Nanobody design against a Rhodobacterales Hpt domain-containing protein

The target is an Hpt domain-containing protein from Rhodobacterales, and the sequence used here may be a single domain of it. The site is a helical surface with hydrophobic, polar and charged side chains. The binder is a 122-residue nanobody (VHH). All structures and effects on binding are computed, not measured.

Target sequence: MMNEQMIPGIGRIRARFLEMLPDRLNELEDFFAEMQEDSLDMEALDQSQGILHKIAGTAGTLGLQELGDMARTCENNIVGLMKNGTPDLEQVFIDLGRFFAIAEEALEDWPVAQAKYA

Starting nanobody sequence: QVQLQESGGGLVQAGGSLRLSCAASGNISRVYVMGWYRQAPGKERELVAGIVTRGVTYYADSVKGRFTISRDNAKNTVYLQMNSLKPEDTAVYYCAVDDPLADNLLGSDTYWGQGTQVTVSS

Predicted starting complex, target first:
């Protein structure tokens, strides 16, 4: 809904968010690197849903709606896995892969958006 | 469109090994999620192993420790190394590719191969 070009300072906030995003992706990658259905690491899942919660809560207001929506989906899946075993780790894995793809595209587009505010 | 070609299936005795390959071709720039599914007669298709672009892997409990998924990004190819095969592994194995960034008029972002038969004799 917000037009990033019409709101002073939003570009700097988005640039900071994107600057930090690779570290968040690395953390998520590390938490899931050895995750297995029969030996779920509940602390890794909890930290992962927290990372995704923050992304889901902020990305849309920064003009990164698709990233925020996918982060919300992944967050909900992880919470469900932790509470109920539903969805299972398979679904969590698939949607996390989709989240990574969307996040990496946002990072590839950033140099163009950065030039507008430099 | 994306085309997937599986190979490497066949008949093997229990305890043996097979290596499946899946080469992706067509209108693709980057494959984000690749996986192997299998379907035995009378059963639903299940995900056996998957790999995403950042290298995170998934394995079904029934194949953990016996199967290894890997990919060669230069060839757009994913492999499934299947060791210590059991009669229960008998199924048609399908390669699947998920590209959530695809602009597809048909509305599908998952592509499937035609399948390769794996038969494990006791």
């Amino acid at each position: 809904m917000m037009n990033e070009q019409m709101i002073p300072g939003i570009g700097r906030i988005r640039a900071r968010f994107l600057e930090m995003l690779p570290d968040r992706l690395n953390e998520l990658e590390d938490f899931f690197a050895e995750m297995q259905e029969d030996s779920l690491d509940m602390e890794a899942l909890d930290q992962s849903q927290g990372i995704l919660h923050k992304i889901a809560g902020t990305a849309g207001t920064l003009g990164l709606q698709e990233l925020g929506d996918m982060a919300r989906t992944c967050e909900n899946n992880i919470v469900g896995l932790m509470k109920n075993g539903t969805p299972d780790l398979e679904q969590v894995f698939i949607d996390l892969g989709r989240f990574f793809a969307i996040a990496e595209e946002a990072l590839e587009d950033w140099p163009v958006a950065q030039a507008k505010y430099a | 469109q994306v085309q997937l070609q599986e190979s490497g299936g066949g008949l093997v005795q229990a305890g043996g090994s097979l290596r499946l390959s899946c080469a992706a071709s067509g209108n693709i720039s980057r494959v984000y999620v690749m996986g192997w599914y299998r379907q035995a007669p009378g059963k639903e298709r299940e995900l056996v192993a998957g790999i995403v672009t950042r290298g995170v892997t998934y394995y079904a409990d029934s194949v953990k420790g016996r199967f290894t998924i890997s990919r060669d990004n230069a060839k757009n190819t994913v492999y499934l190394q299947m060791n210590s095969l059991k009669p229960e592994d008998t199924a048609v194995y399908y390669c699947a590719v998920d590209d959530p960034l695809a602009d597809n008029l048909l509305g599908s972002d998952t592509y499937w191969g035609q399948g390769t038969q794996v038969t494990v004799s006791s």

Residues are numbered sequentially along each chain, without an antibody numbering scheme. The site spans two stretches of the target, Pro22 to Gln36 and Leu89 to Glu105. Each variant is made from the parent sequence, meaning the best design so far, and compared with it. Replacements are always in the binder.

1. The Val56Thr variant is predicted to bind less well than the parent sequence. In CDR2, Val56 rests against the target's Glu29, Phe32 and Phe93. Threonine has much the same shape, with a hydroxyl in place of one methyl group. It hydrogen bonds to Glu29 and keeps the contact with Phe32, but loses Phe93. Elsewhere, binder Leu101 reaches target Ile102, and binder Lys64 loses its salt bridge to target Asp38. The new hydrogen bond apparently does not make up for the lost nonpolar packing, and valine stays.

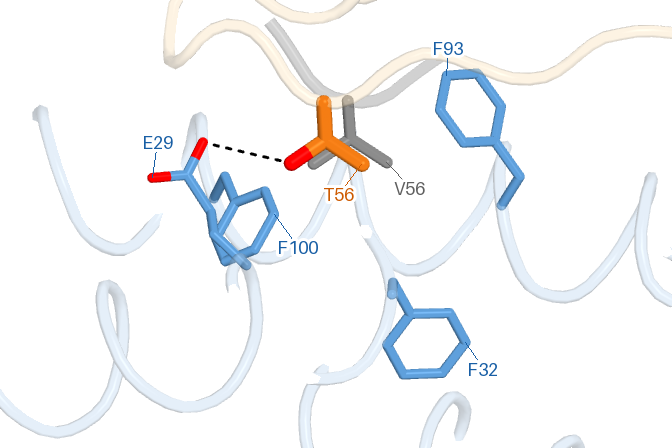
Val56Thr beside target Glu29, Phe32, Phe93 and Phe100, with the old side chain in gray, the new one in orange and target residues in blue. Dashes in these pictures mark polar contacts in a single prediction; only those that persist from model to model count as bonds in the text.

2. Versus the parent sequence, the Arg54Ser variant is predicted to be much the weaker binder. Arg54, also in CDR2, lies along the target's Leu25, Glu29 and Phe100, hydrogen bonds to Asn26, and forms salt bridges with Glu29 and Glu104. Serine is short and neutral, so it can be expected to supply neither the packing nor the charge. The variant cannot be placed reliably on the target, which leaves its contacts unknown.

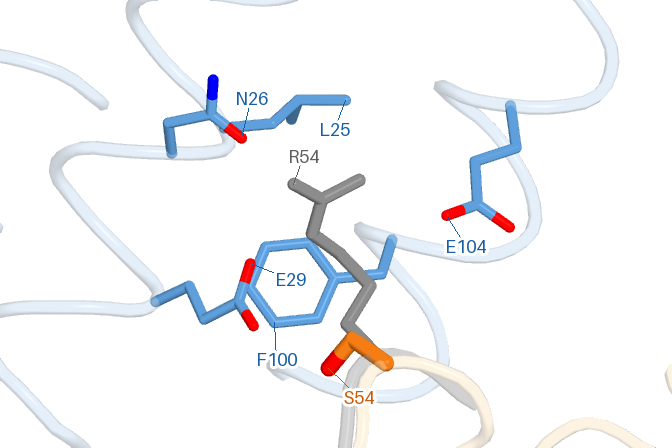
Arg54Ser laid onto the parent's pose, with target Leu25, Asn26, Glu29, Phe100 and Glu104.

3. The Thr53Pro replacement boosts predicted affinity for the target. Thr53 in CDR2 only grazes target Glu104, whereas proline sits against target Ala101. Its nonpolar ring suits the small alanine, and it may also stiffen the loop next to Arg54. The salt bridge from binder Lys64 to target Asp38 disappears here too, which suggests that it is dispensable. Pro53 enters the parent sequence.

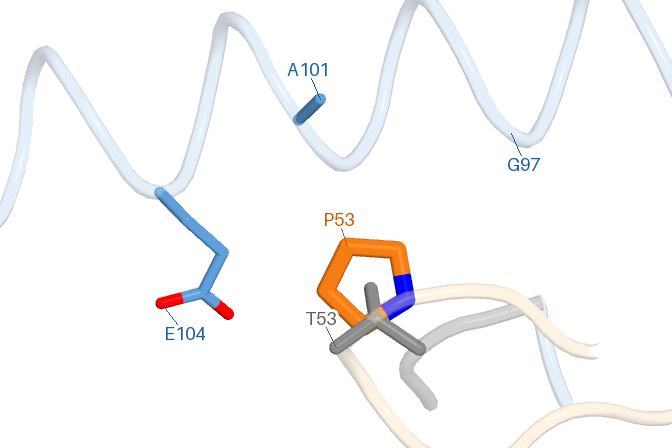
Thr53Pro with target Gly97, Ala101 and Glu104.

4. With Tyr58Val, the modelled complex seems far more loosely bound. Tyr58 in CDR2 spreads across the target's Leu89, Glu90 and Phe93, and no dependable pose emerges for the valine variant. Valine is hydrophobic but lacks the reach and flat face of an aromatic ring, so nonpolar character alone does not appear to be enough here.

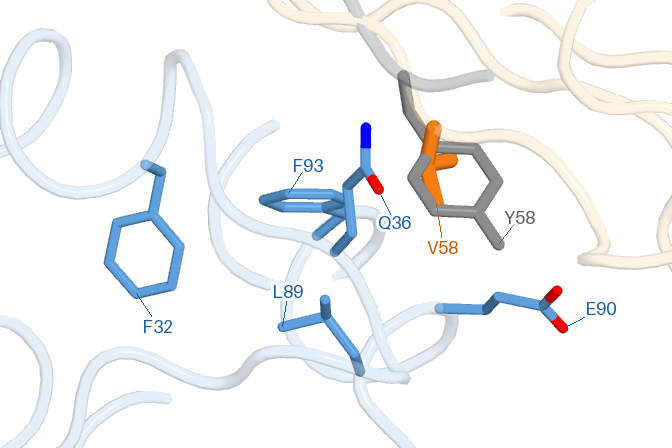
Tyr58Val with target Phe32, Gln36, Leu89, Glu90 and Phe93.

5. Gly50Phe + Pro100Gln has a strongly unfavorable predicted effect on binding. In the parent, Gly50 of CDR2 just brushes target Phe93, and Pro100 of CDR3 leans on target Arg98 and Ala101. The variant has no well-defined position on the target. A phenyl ring may be too bulky where there was no side chain, and glutamine gives up the rigidity of proline, but the two effects cannot be separated.

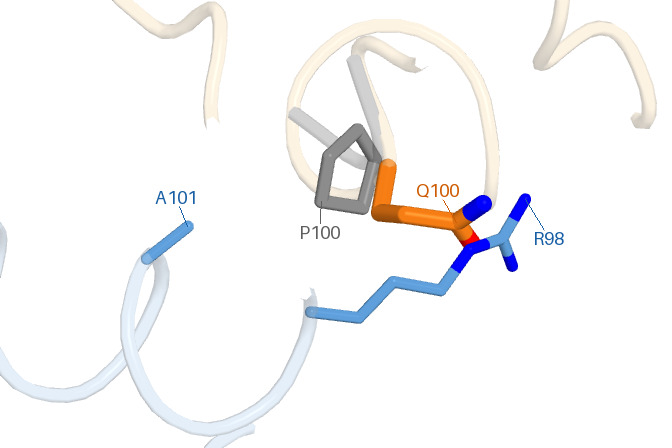
Pro100Gln laid onto the parent's pose, with target Arg98 and Ala101.

6. The Arg54Lys variant is judged far worse than the parent sequence in predicted binding. Lysine keeps the positive charge that pairs Arg54 with the target's Glu29 and Glu104, yet the variant gives no trustworthy complex. Charge alone therefore seems insufficient. Arginine's flat guanidinium group reaches farther and donates hydrogen bonds in several directions, which may be what lets it engage target Asn26 and the glutamates together.

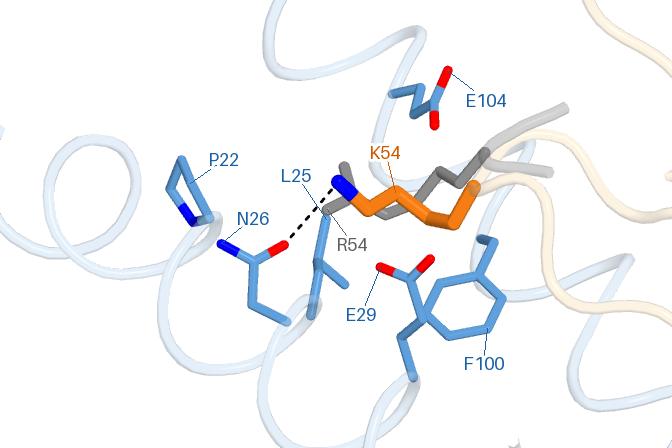
Arg54Lys with target Pro22, Leu25, Asn26, Glu29, Phe100 and Glu104.

7. Compared with the parent sequence, the Tyr58Asn variant is expected to bind much more weakly. Asparagine can form hydrogen bonds, as tyrosine can, but offers little surface to cover the target's Leu89, Glu90 and Phe93. Its pose is too uncertain to read contacts from. Together with the valine result, this points to the ring as the useful part of Tyr58.

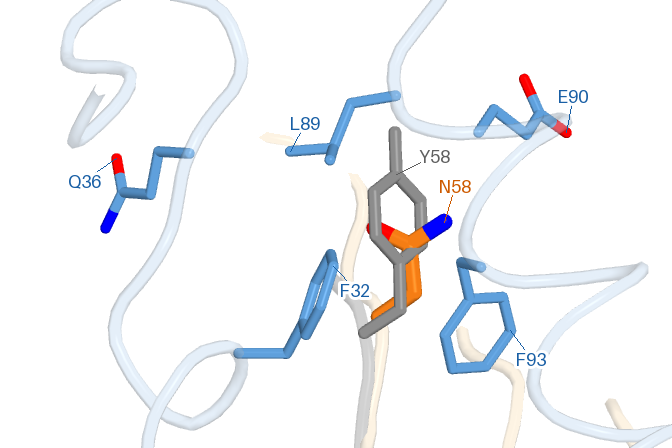
Tyr58Asn with target Phe32, Gln36, Leu89, Glu90 and Phe93.

8. The Arg54Tyr + Tyr59Trp pair severely compromises predicted affinity, and no reliable binding mode is found. Tyrosine at 54 is large enough to pack, but cannot form arginine's salt bridges with target Glu29 and Glu104. Tyr59 in CDR2 has only slight contact with target Gln36. The loss of Arg54 could account for the result, although the tryptophan may contribute.

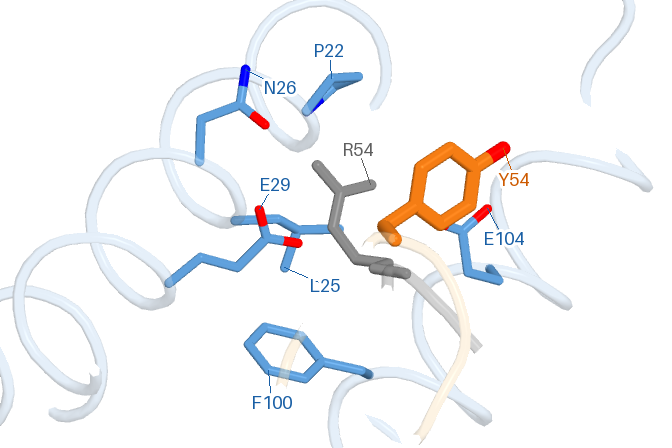
Arg54Tyr laid onto the parent's pose, with target Pro22, Leu25, Asn26, Glu29, Phe100 and Glu104.

9. With Ile51Asn + Tyr58Thr, the complex is predicted to be much more loosely bound, and its geometry is uncertain. Threonine removes the ring that covers target Leu89, Glu90 and Phe93. Ile51 in CDR2 hardly meets Phe93, but this position usually faces into the nanobody, where a polar residue could unsettle the loop. Either replacement, or both, may be responsible.

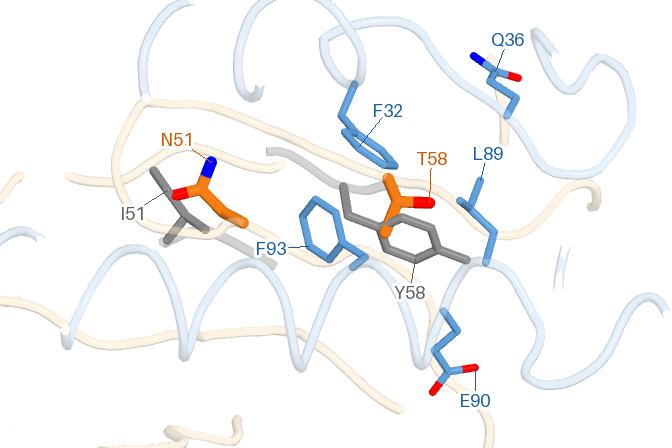
Tyr58Thr and Ile51Asn with target Phe32, Gln36, Leu89, Glu90 and Phe93.

10. Leu106Gly is predicted to be favorable for binding. Neither leucine nor glycine at this CDR3 position makes a lasting contact with the target, and the only change noted is that binder Pro53 no longer rests on target Ala101. The contacts do not explain the gain, which might come from the way the loop folds. Gly106 is carried forward.

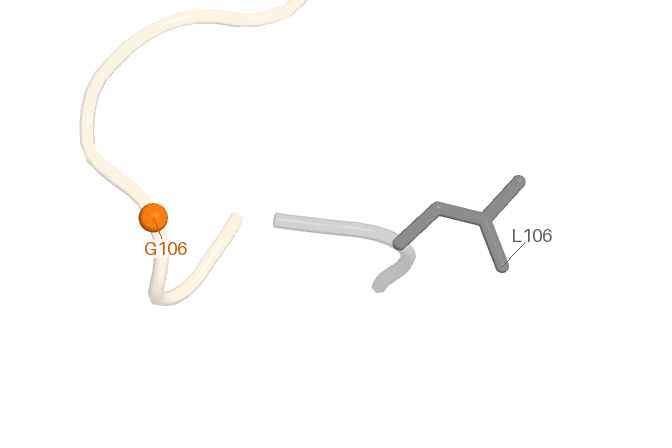
Leu106Gly with the old binder laid onto the new pose, and no target residue close enough to be drawn.

11. The Arg54Asn + Asp98Gln variant has far poorer predicted binding than the parent sequence. Both replacements remove a charge that pairs with the target: Arg54 with Glu29 and Glu104, and Asp98 of CDR3 with target Arg98. The variant does not settle into a credible pose. Since every other change at 54 also scores far worse, losing arginine is a sufficient explanation, and the result says little about position 98.

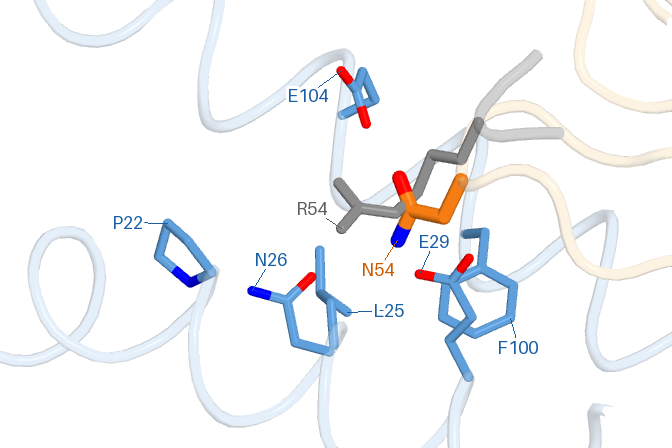
Arg54Asn with target Pro22, Leu25, Asn26, Glu29, Phe100 and Glu104.

12. Versus the parent sequence, the Tyr32Phe + Asp98Lys variant is predicted to be the stronger binder. In this parent, Tyr32 of CDR1 has no consistent target contact, while the new phenylalanine lies against target Gly97 and Arg98. Binder Lys98 gives up aspartate's salt bridge with target Arg98 and packs against target Ile94, presumably through its long aliphatic stem. The rest of CDR1 adjusts: Arg30 switches its salt bridge from target Glu108 to Glu105, Val33 moves from target Gly97 to Phe93, and Val31 leaves target Ala101. The new packing seems to outweigh the lost charge pair, though neither replacement is tested alone. Both join the parent sequence.

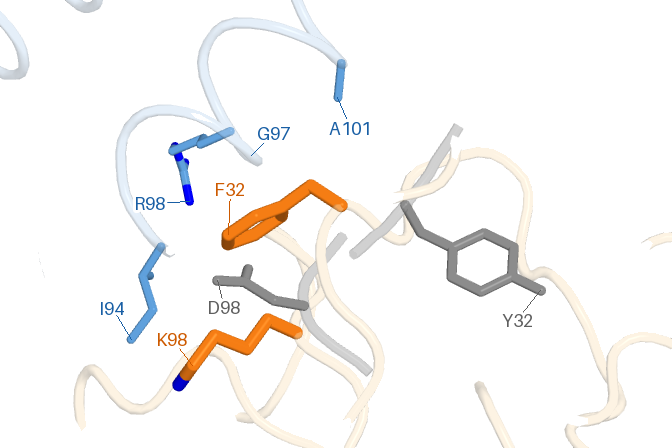
Tyr32Phe and Asp98Lys with target Ile94, Gly97, Arg98 and Ala101.

13. The Asn104Asp replacement leaves predicted affinity about the same. This CDR3 position makes no regular contact with the target as either residue, so the added negative charge has no evident partner to attract or repel. The parent sequence keeps asparagine.

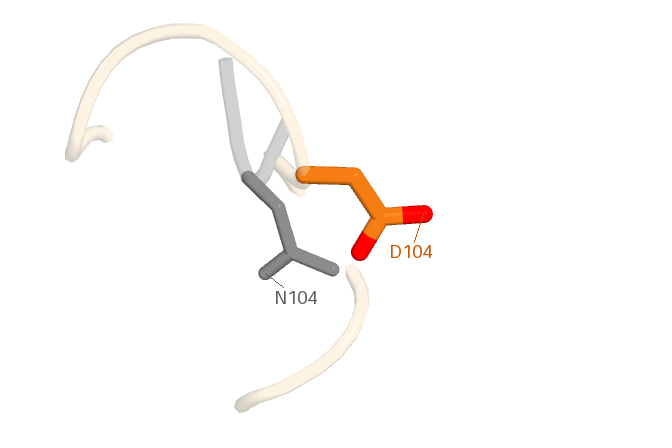
Asn104Asp, with no target residue close enough to be drawn.

14. With Val33Phe + Val52Ile, the modelled complex seems more tightly bound. In CDR1, Phe33 keeps valine's contact with target Phe93 and adds Ile94. In CDR2, Ile52 keeps target Phe93 and Gly97 and extends to Leu96 and Phe100. Binder Pro53 now sits against target Gly97, Phe100 and Ala101, while the hydrogen bonds from binder Tyr59 and Lys64 to target Gln36 are lost. The larger side chains plausibly fill the hydrophobic surface around Gly97 more completely, since a glycine leaves room on the face of a helix. The gain belongs to the pair, and both are carried forward.

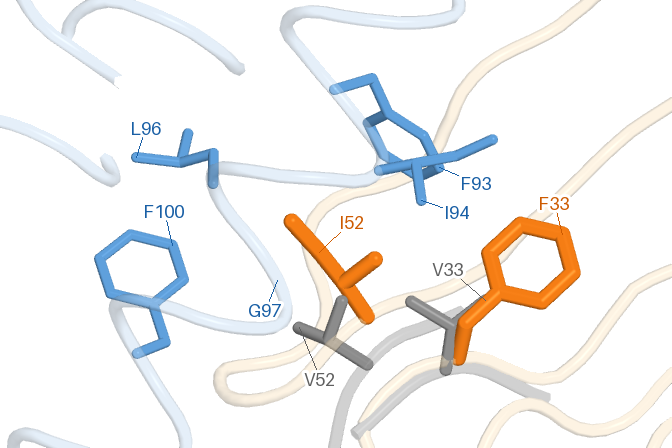
Val52Ile and Val33Phe with target Phe93, Ile94, Leu96, Gly97 and Phe100.

15. Gly50Met + Tyr58Pro has an unfavorable predicted effect on binding. Pro58 still touches target Phe93 but loses Leu89 and Glu90, and Met50 only skims target Ile94. The binder shifts on the target. Its Val31 gains target Ala101, its Phe33 gains Gly97, and its Tyr37 hydrogen bonds to Glu90. In exchange, binder Phe32 leaves target Gly97 and Arg98, and Arg30 loses its salt bridge to Glu105. The missing tyrosine ring is a likely cause, but methionine may share in it.

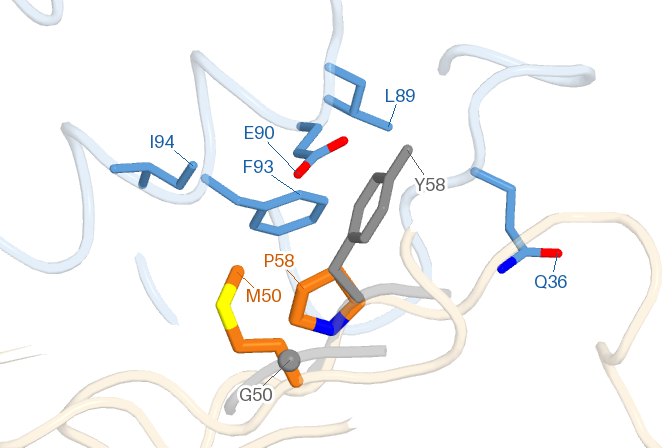
Tyr58Pro and Gly50Met with target Gln36, Leu89, Glu90, Phe93 and Ile94.

16. The Ile52Tyr variant is predicted to bind far worse than the parent sequence. Ile52 fits among the target's Phe93, Leu96, Gly97 and Phe100, and with tyrosine no convincing pose is obtained. A long, rigid ring with a polar tip is probably the wrong shape for this closely packed, nonpolar space.

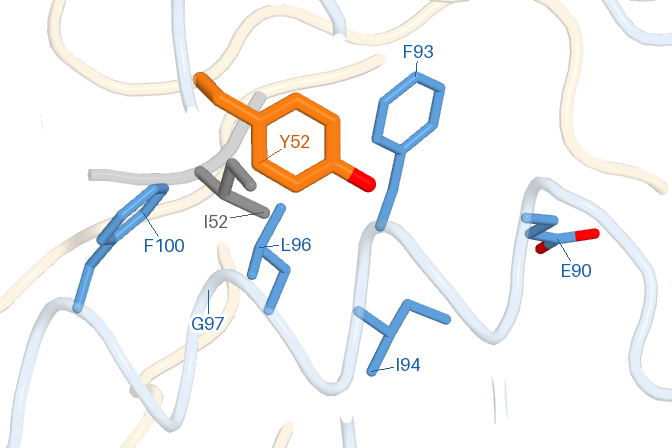
Ile52Tyr with target Glu90, Phe93, Ile94, Leu96, Gly97 and Phe100.

17. Against the parent sequence, the Tyr58Gly variant is predicted to be the weaker binder. The packing on target Leu89, Glu90 and Phe93 gives way to marginal contact with Gln36 and Phe93, and binder Val56 also loses Phe93. Binder Tyr37 now packs against and hydrogen bonds to target Glu90, and binder Phe32 reaches Ile94, which may partly compensate. The drop is smaller than with valine or asparagine, but those are tested in an earlier parent, so the sizes are not directly comparable.

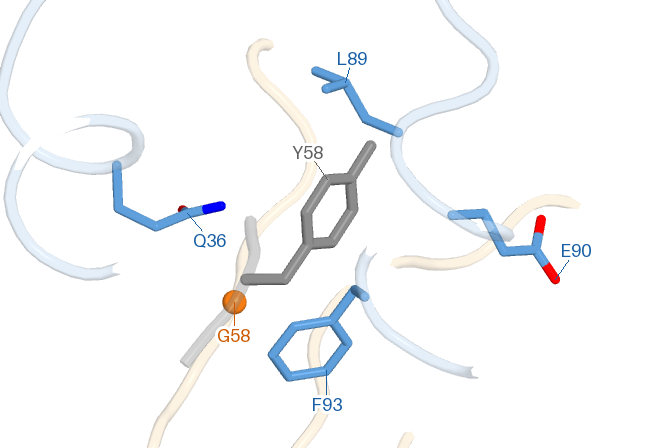
Tyr58Gly with target Gln36, Leu89, Glu90 and Phe93.

18. The Ile52Leu replacement sharply lowers predicted affinity. Leucine meets the same target residues as isoleucine, namely Phe93, Leu96, Gly97 and Phe100, and binder Phe32 even gains target Ile94. The contacts therefore do not account for the loss. Isoleucine and the original valine both branch at the beta carbon, unlike leucine and tyrosine, so that shape may matter to the fit or to the conformation of CDR2.

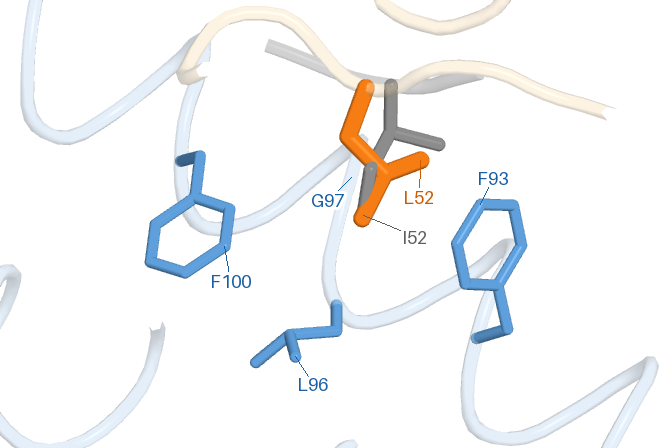
Ile52Leu with target Phe93, Leu96, Gly97 and Phe100.

The best design is variant 14, which carries Tyr32Phe + Val33Phe + Val52Ile + Thr53Pro + Asp98Lys + Leu106Gly. It is predicted to bind far better than the starting nanobody, and its interface is modelled with confidence.

Final nanobody sequence: QVQLQESGGGLVQAGGSLRLSCAASGNISRVFFMGWYRQAPGKERELVAGIIPRGVTYYADSVKGRFTISRDNAKNTVYLQMNSLKPEDTAVYYCAVKDPLADNLGGSDTYWGQGTQVTVSS

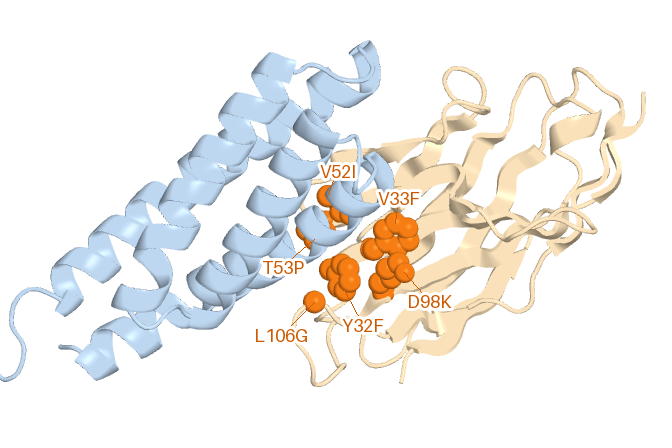
The whole final complex, with the target in pale blue, the binder in pale orange and the side chains that differ from the start as orange spheres.

For this target, the predictions favor a binder whose CDR2 covers the hydrophobic surface of Phe93, Leu96, Gly97 and Phe100 and anchors on either side of it. At binder position 54 they favor arginine, which joins target Asn26, Glu29 and Glu104 and which even lysine does not replace. At 58 they favor tyrosine, with its ring across target Leu89, Glu90 and Phe93. In between, the preferred side chains are compact and nonpolar: isoleucine at 52, proline at 53 and valine at 56.

The predictions also favor more packing along target Phe93 to Arg98, supplied by binder Phe32, Phe33 and Lys98, although each is tested only as part of a pair. Glycine at binder position 106 is favored for reasons the contacts do not show. The starting salt bridges to target Asp38 and Arg98 appear expendable. The changes to avoid, on the same predictions, are replacing Arg54, putting a small residue at 58, using threonine at 56, and placing leucine or tyrosine at 52.